# Substitutions in a nanobody designed against TsaE

The target was the tRNA threonylcarbamoyladenosine biosynthesis protein TsaE from Desulfovibrionaceae.

Target sequence: MKSLSVVLSDARATEELGRAMAASLSSRPGFALLLEGDLGAGKTTLVRGLVGALPGAHAAEVASPSFTICNLYPTEPAIAHYDLYRLEGQAPGDDLLDDLETVDTLVIVEWAQYLVGPGRPEERVECLLSSREKGRKAVFRAQGQKAEGFLDSLARKLVAMSVPFQSPTGDDT

Starting nanobody, numbered sequentially: QLQLVESGGGLVQAGGSMRLSCAASRNFGISSMGWHRQAPGKQRELVAKIMPRRALYADSVKGRFTISRDNTKNTVYLQMNSLKVEDTAVYYCAAADRDDNTEYWGQGTQVTVSS

Modelled complex:
């Protein structure tokens, strides 16, 4: 599994990482983005940076969909943005399962630790956002060939942007 | 294999209306259908997409365009009202197939809006 980690000094750095992720997407990514981390860890800030950098964006419309469960963005690729906070202990709804099967929509899931077992797609990028004394840390793990290709592209974008990152081998066997 | 056939394009005056149709060769395995457009010298952009429970619109067409689907005929429609010159483009039907994880495209239909 390919992994990559980035230290983020503030919310602006988190949005910049989101913009780098947008620049690393193909037109049909073929993986789901699974965000984990506590309340206030920067998940929605990361999504705002990503969505705002795509064609067709409405940066002012990006908010956590915890109340609505899902927000749709008319970007290229189109984005289905889920927040599973209210689904603790419940099966995900049919809309999420249907969206995870499409190739033309990037599915982004906040609170993805509630997406258990067979609900986790084979092609995925997991991103754990955690608090530090100063700022945040984002740890990415890729499952599947398309997801690994995305992390390769993201690493190249971070180099081009002079953003420091670590790319330890994910294989400690 | 999925085939998509667009129809309904042509020439229209600004402020006018036009309806596009896209017929799919089958109804099973399709998770979404929609319309994209490409103006000369521009990148292709999403116009509207219909999903099982909701529709998604580009901001430039919200309130003017309506997407609908007739599941009995495997056909998606784009009703375009209050047309503007900047709506001039080739309009492409697209459908996502969940069984082979592939997106299929029609050949495109020209819409020309004259002032």

All structures and binding outcomes described here were computed, and none was measured experimentally.

## The CDR loops and the target's acidic residues

The first mutant combined M33I in CDR1 with R98K in CDR3. Met33 had no lasting target contact, and Arg98 only grazed target Glu101. The pair was predicted to strengthen binding and became the working design. Ile33 also lacked steady contact, but Lys98 formed a salt bridge with Glu101. That charge pair plausibly helped, although neither substitution was tested alone and other contacts shifted too.

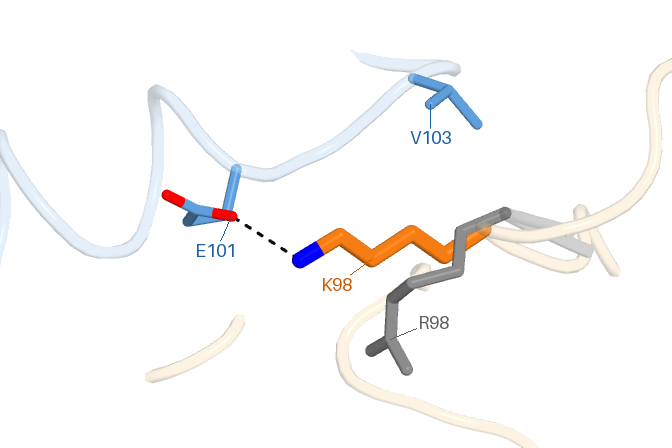
R98K beside target Glu101 and Val103, with the old binder laid onto the new pose (old side chain gray, new orange, target residues blue). Here and below, any dashes link polar atoms that lie close in one sampled model; the description keeps to bonds found in a majority of the models.

P52G removed a CDR2 proline that rested against target Asp98 and Thr102. Computed binding went up, and the substitution was kept. Gly52 made no steady contact, but binder Ser31 gained a hydrogen bond and packing with target Thr102, while binder Arg53 lost its salt bridge to target Asp94. Glycine's flexibility may have let the neighboring loops settle more favorably.

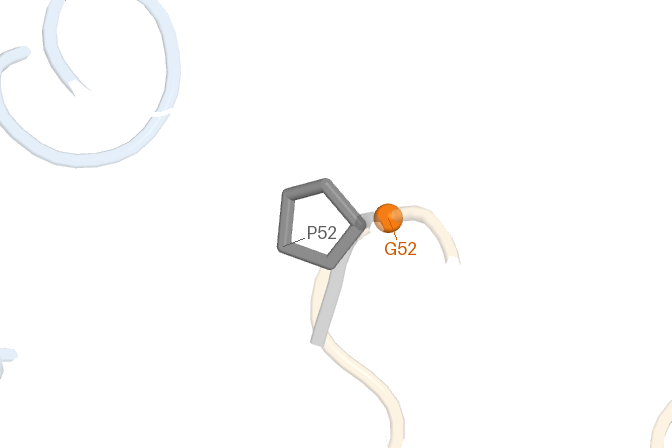
P52G, with the old binder laid onto the new pose and no target residue near enough to draw.

## The patch from target Leu72 to Pro74

L56W and A58W placed two tryptophans in CDR2. Leu56 had lain against target Leu72, Tyr73 and Pro74, and Ala58 had just reached Pro74. This mutant came out far behind in the prediction and was dropped. The nanobody adopted a different pose, with Trp56 against target Ala59, Leu72 and Pro74, and Trp58 brushing Ala59. The original arrangement probably lacked room for one or both large rings.

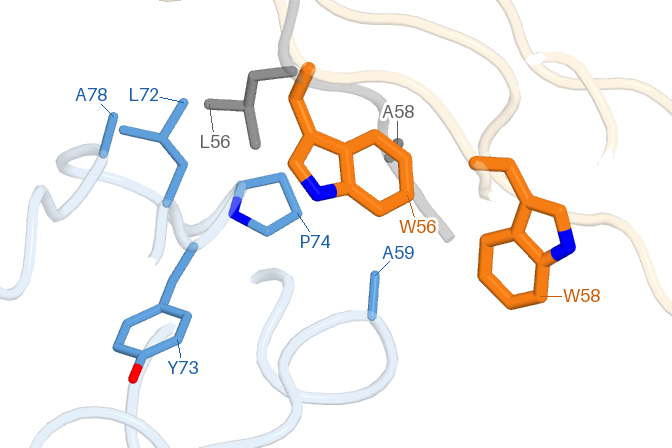
L56W and A58W with target Ala59, Leu72, Tyr73, Pro74 and Ala78.

## Charged positions in CDR2 and CDR3

D99R and D100T replaced two CDR3 aspartates, neither in steady contact with the target. The mutant was predicted to bind better and became the working design. The new residues made no lasting contacts either, so contacts did not explain the gain. Removing two negative charges and adding a positive one may have suited this acidic surface at longer range.

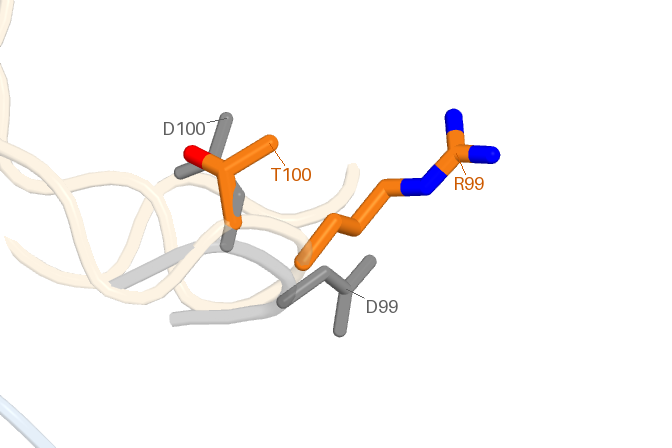
D99R and D100T, with no target residue near enough to draw.

R54G was next paired with K98R. Binder Arg54 had packed against target Leu72, hydrogen-bonded to Tyr82 and formed salt bridges with Asp95 and Asp99, while binder Lys98 paired with target Glu101. Computed binding fell sharply, and neither substitution was kept. The mutant could not be placed reliably on the target. Losing the arginine's network was a likely cause, though K98R may have contributed.

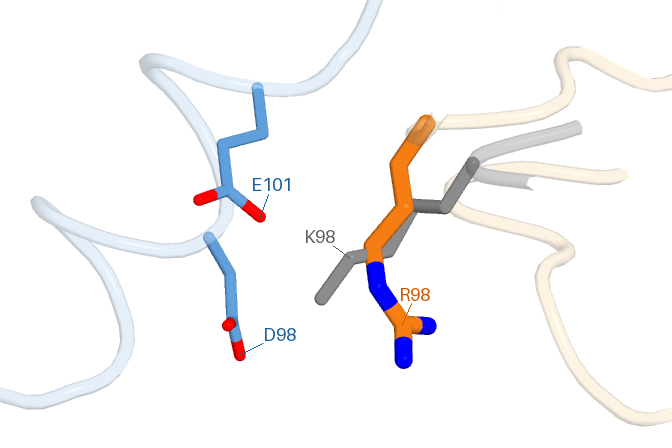
K98R near target Asp98 and Glu101, with the mutant laid onto the working design's pose.

Another mutant joined K98R to E103H, altering the partner of target Glu101 and a glutamate that formed a salt bridge with target Arg28 close to target Asp104. It was predicted to bind much worse and was set aside. No dependable pose emerged. Histidine, being mostly neutral, would be a poor replacement in the Arg28 salt bridge, but the two effects could not be separated.

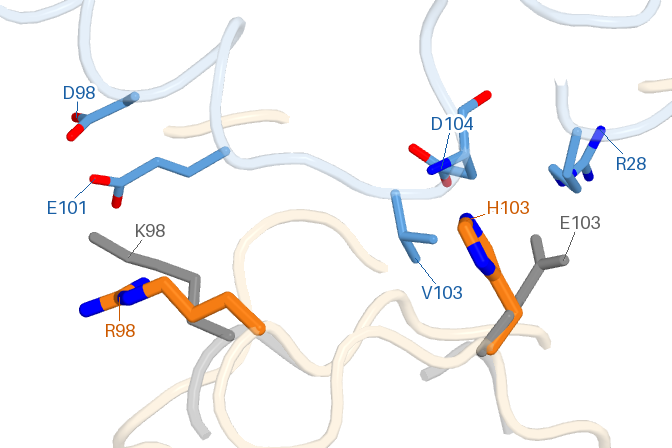
K98R and E103H laid onto the working design's pose, with target Arg28, Asp98, Glu101, Val103 and Asp104.

N101D and E103Y changed an asparagine that lightly touched target Val103 and the glutamate paired with target Arg28. The prediction put this mutant far behind the working design, which was retained. Its placement was uncertain. Tyrosine could not supply the lost charge, and the added aspartate may have been repelled by nearby target carboxylates.

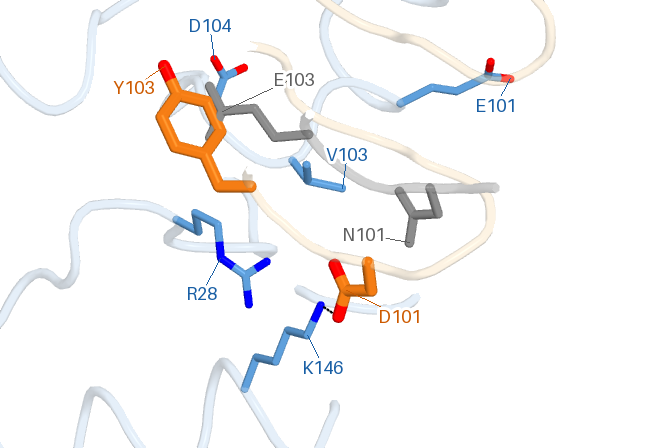
N101D and E103Y with target Arg28, Glu101, Val103, Asp104 and Lys146.

R54N and T102Y replaced the arginine bridging target Asp95 and Asp99 and a binder threonine that skimmed target Val103. Together they were predicted to diminish binding greatly and were discarded. Again there was no reliable pose. Asparagine was probably too short, besides being uncharged, to stand in for arginine, although the bulky tyrosine could also have interfered.

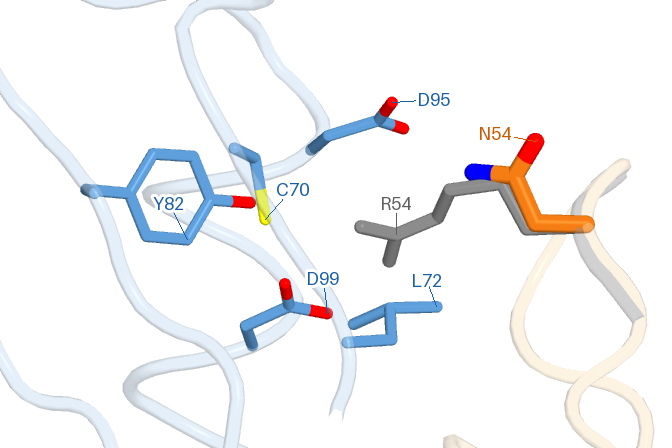
R54N laid onto the working design's pose, with target Cys70, Leu72, Tyr82, Asp95 and Asp99.

## CDR3 opposite target Arg28 and Asp104

E103A, made alone, removed both the attraction to target Arg28 and the like charge beside target Asp104. Computed binding went down steeply, so the glutamate stayed. Ala103 made only glancing contact with target Arg28 and Val103. The salt bridge was apparently worth more than any relief from repulsion.

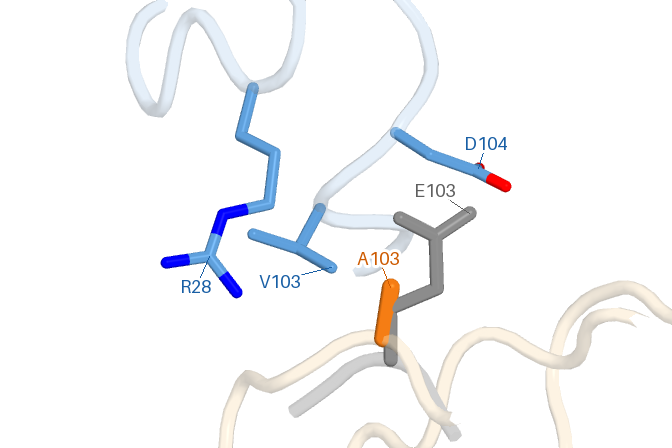
E103A with target Arg28, Val103 and Asp104.

R99Y and E103Q exchanged a binder arginine without steady contacts and the acidic partner of target Arg28. The mutant was predicted to bind far worse and was not carried forward. Tyr99 found no stable partner, Gln103 hydrogen-bonded to target Asp104, and binder Ala96 lost its packing against that aspartate. Because glutamine nearly matches glutamate in shape, the missing charge at 103 was a likely cause, though the charge at 99 may also have mattered.

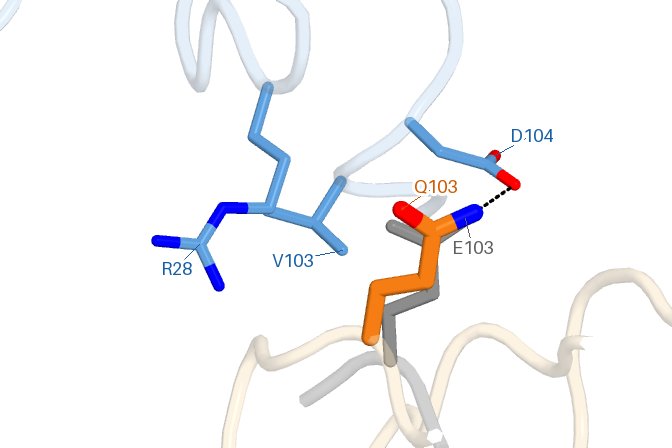
E103Q with target Arg28, Val103 and Asp104.

E103I put a branched hydrophobic side chain in place of the glutamate paired with target Arg28. It was predicted to weaken binding, less severely than alanine, and was not kept. Ile103 packed against target Arg28 and Asp104, and binder Asn101 gained a backbone hydrogen bond to Arg28, while binder Ser31 lost its bond to target Thr102. The new contacts may have partly offset the missing salt bridge.

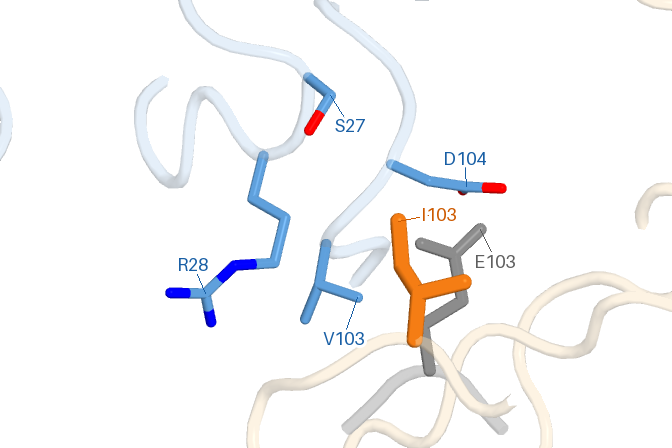
E103I with target Ser27, Arg28, Val103 and Asp104.

K98R and E103Q made conservative changes to the residues bridging target Glu101 and Arg28, respectively. This combination came out well behind in the prediction, leaving the working design unchanged. It gave no trustworthy pose. Glutamine's neutrality could account for the loss, and arginine may have paired poorly with Glu101, as it had in the starting nanobody.

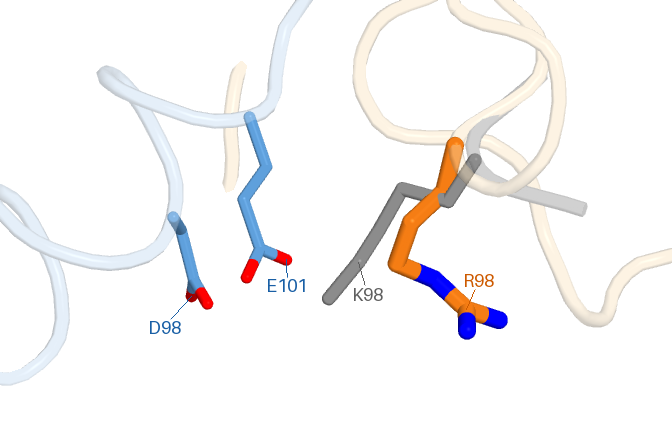
K98R laid onto the working design's pose, beside target Asp98 and Glu101.

## The loop from target Thr102 to Asp104

S31D and N101P altered a CDR1 serine hydrogen-bonded to target Thr102 and the CDR3 asparagine that brushed target Val103. Computed binding dropped substantially, and both were rejected. Asp31 still packed against target Thr102 but lacked the hydrogen bond. Pro101 gained a backbone hydrogen bond to target Arg28, while binder Glu103 lost its salt bridge there. An extra negative charge near an acidic loop, a constrained CDR3 backbone, or both could have been responsible.

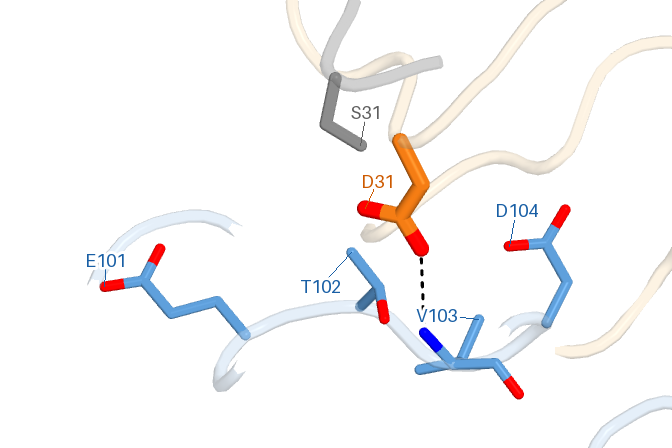
S31D with target Glu101, Thr102, Val103 and Asp104.

S32Y enlarged a CDR1 serine that hydrogen-bonded to target Asp104. It was predicted to weaken binding greatly, and the serine was retained. The complex could not be modelled with confidence. Tyrosine carries its hydroxyl much farther from the backbone, and its ring probably did not fit.

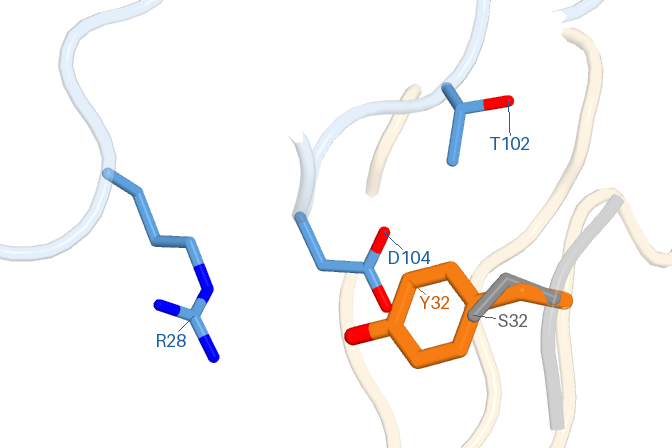
S32Y laid onto the working design's pose, with target Arg28, Thr102 and Asp104.

S31G and N101S shortened the serine bonded to target Thr102 and the asparagine at the edge of target Val103. The mutant was predicted to bind much worse and was not adopted. With no reliable pose, its contacts could not be assessed. Loss of the Ser31 hydroxyl or a looser CDR1 were plausible causes, but an effect of N101S could not be excluded.

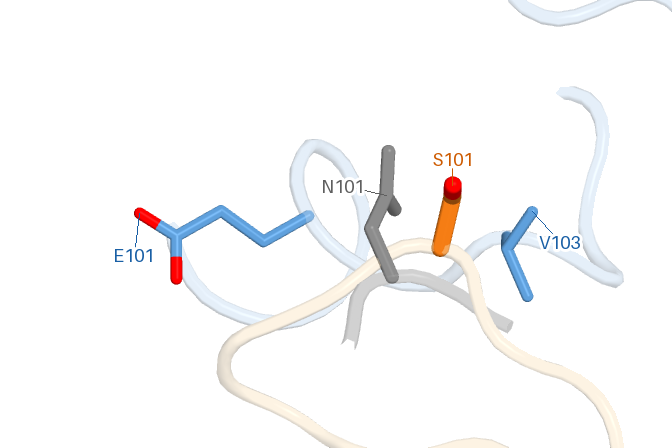
N101S laid onto the working design's pose, with target Glu101 and Val103.

## The whole interface

The best design carried M33I, P52G, R98K, D99R and D100T. It was predicted to bind far better than the starting nanobody, with a confidently modelled interface.

Final sequence: QLQLVESGGGLVQAGGSMRLSCAASRNFGISSIGWHRQAPGKQRELVAKIMGRRALYADSVKGRFTISRDNTKNTVYLQMNSLKVEDTAVYYCAAADKRTNTEYWGQGTQVTVSS

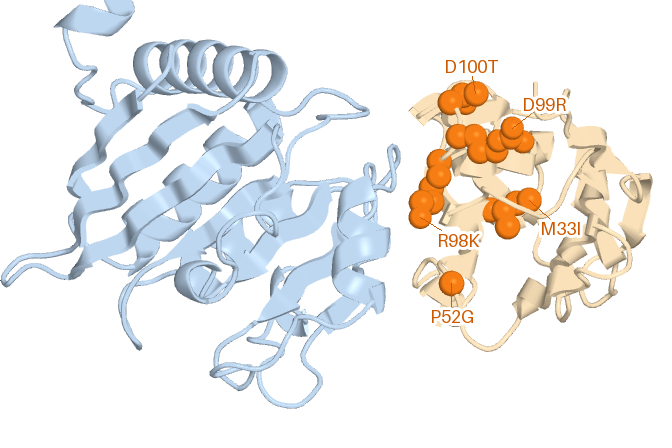
The final complex, with the target pale blue, the binder pale orange and side chains that differ from the start as orange spheres.

The predictions favored a binder that met this largely acidic site with positive side chains: Arg54 against target Asp95 and Asp99, Lys49 against target Asp104, and Lys98 against target Glu101. The exception was binder Glu103, opposite target Arg28, where every mutant lacking the negative charge came out behind. Binder Ser31 and Ser32 supplied compact hydrogen-bonding groups for target Thr102 and Asp104, while binder Leu46 and Leu56 covered the patch around target Pro74. Lys49 and Leu46 were never varied, so their roles rested on modelled contacts alone.

Away from direct contact, the predictions favored glycine at binder position 52 and, as a pair, arginine and threonine over aspartates at 99 and 100. They argued against neutralizing Glu103, placing tyrosine at 32, or putting tryptophans at both 56 and 58. Mutants that replaced binder Ser31, Arg54, Lys98 or Asn101 were also disfavored, although those positions were changed only alongside a second substitution.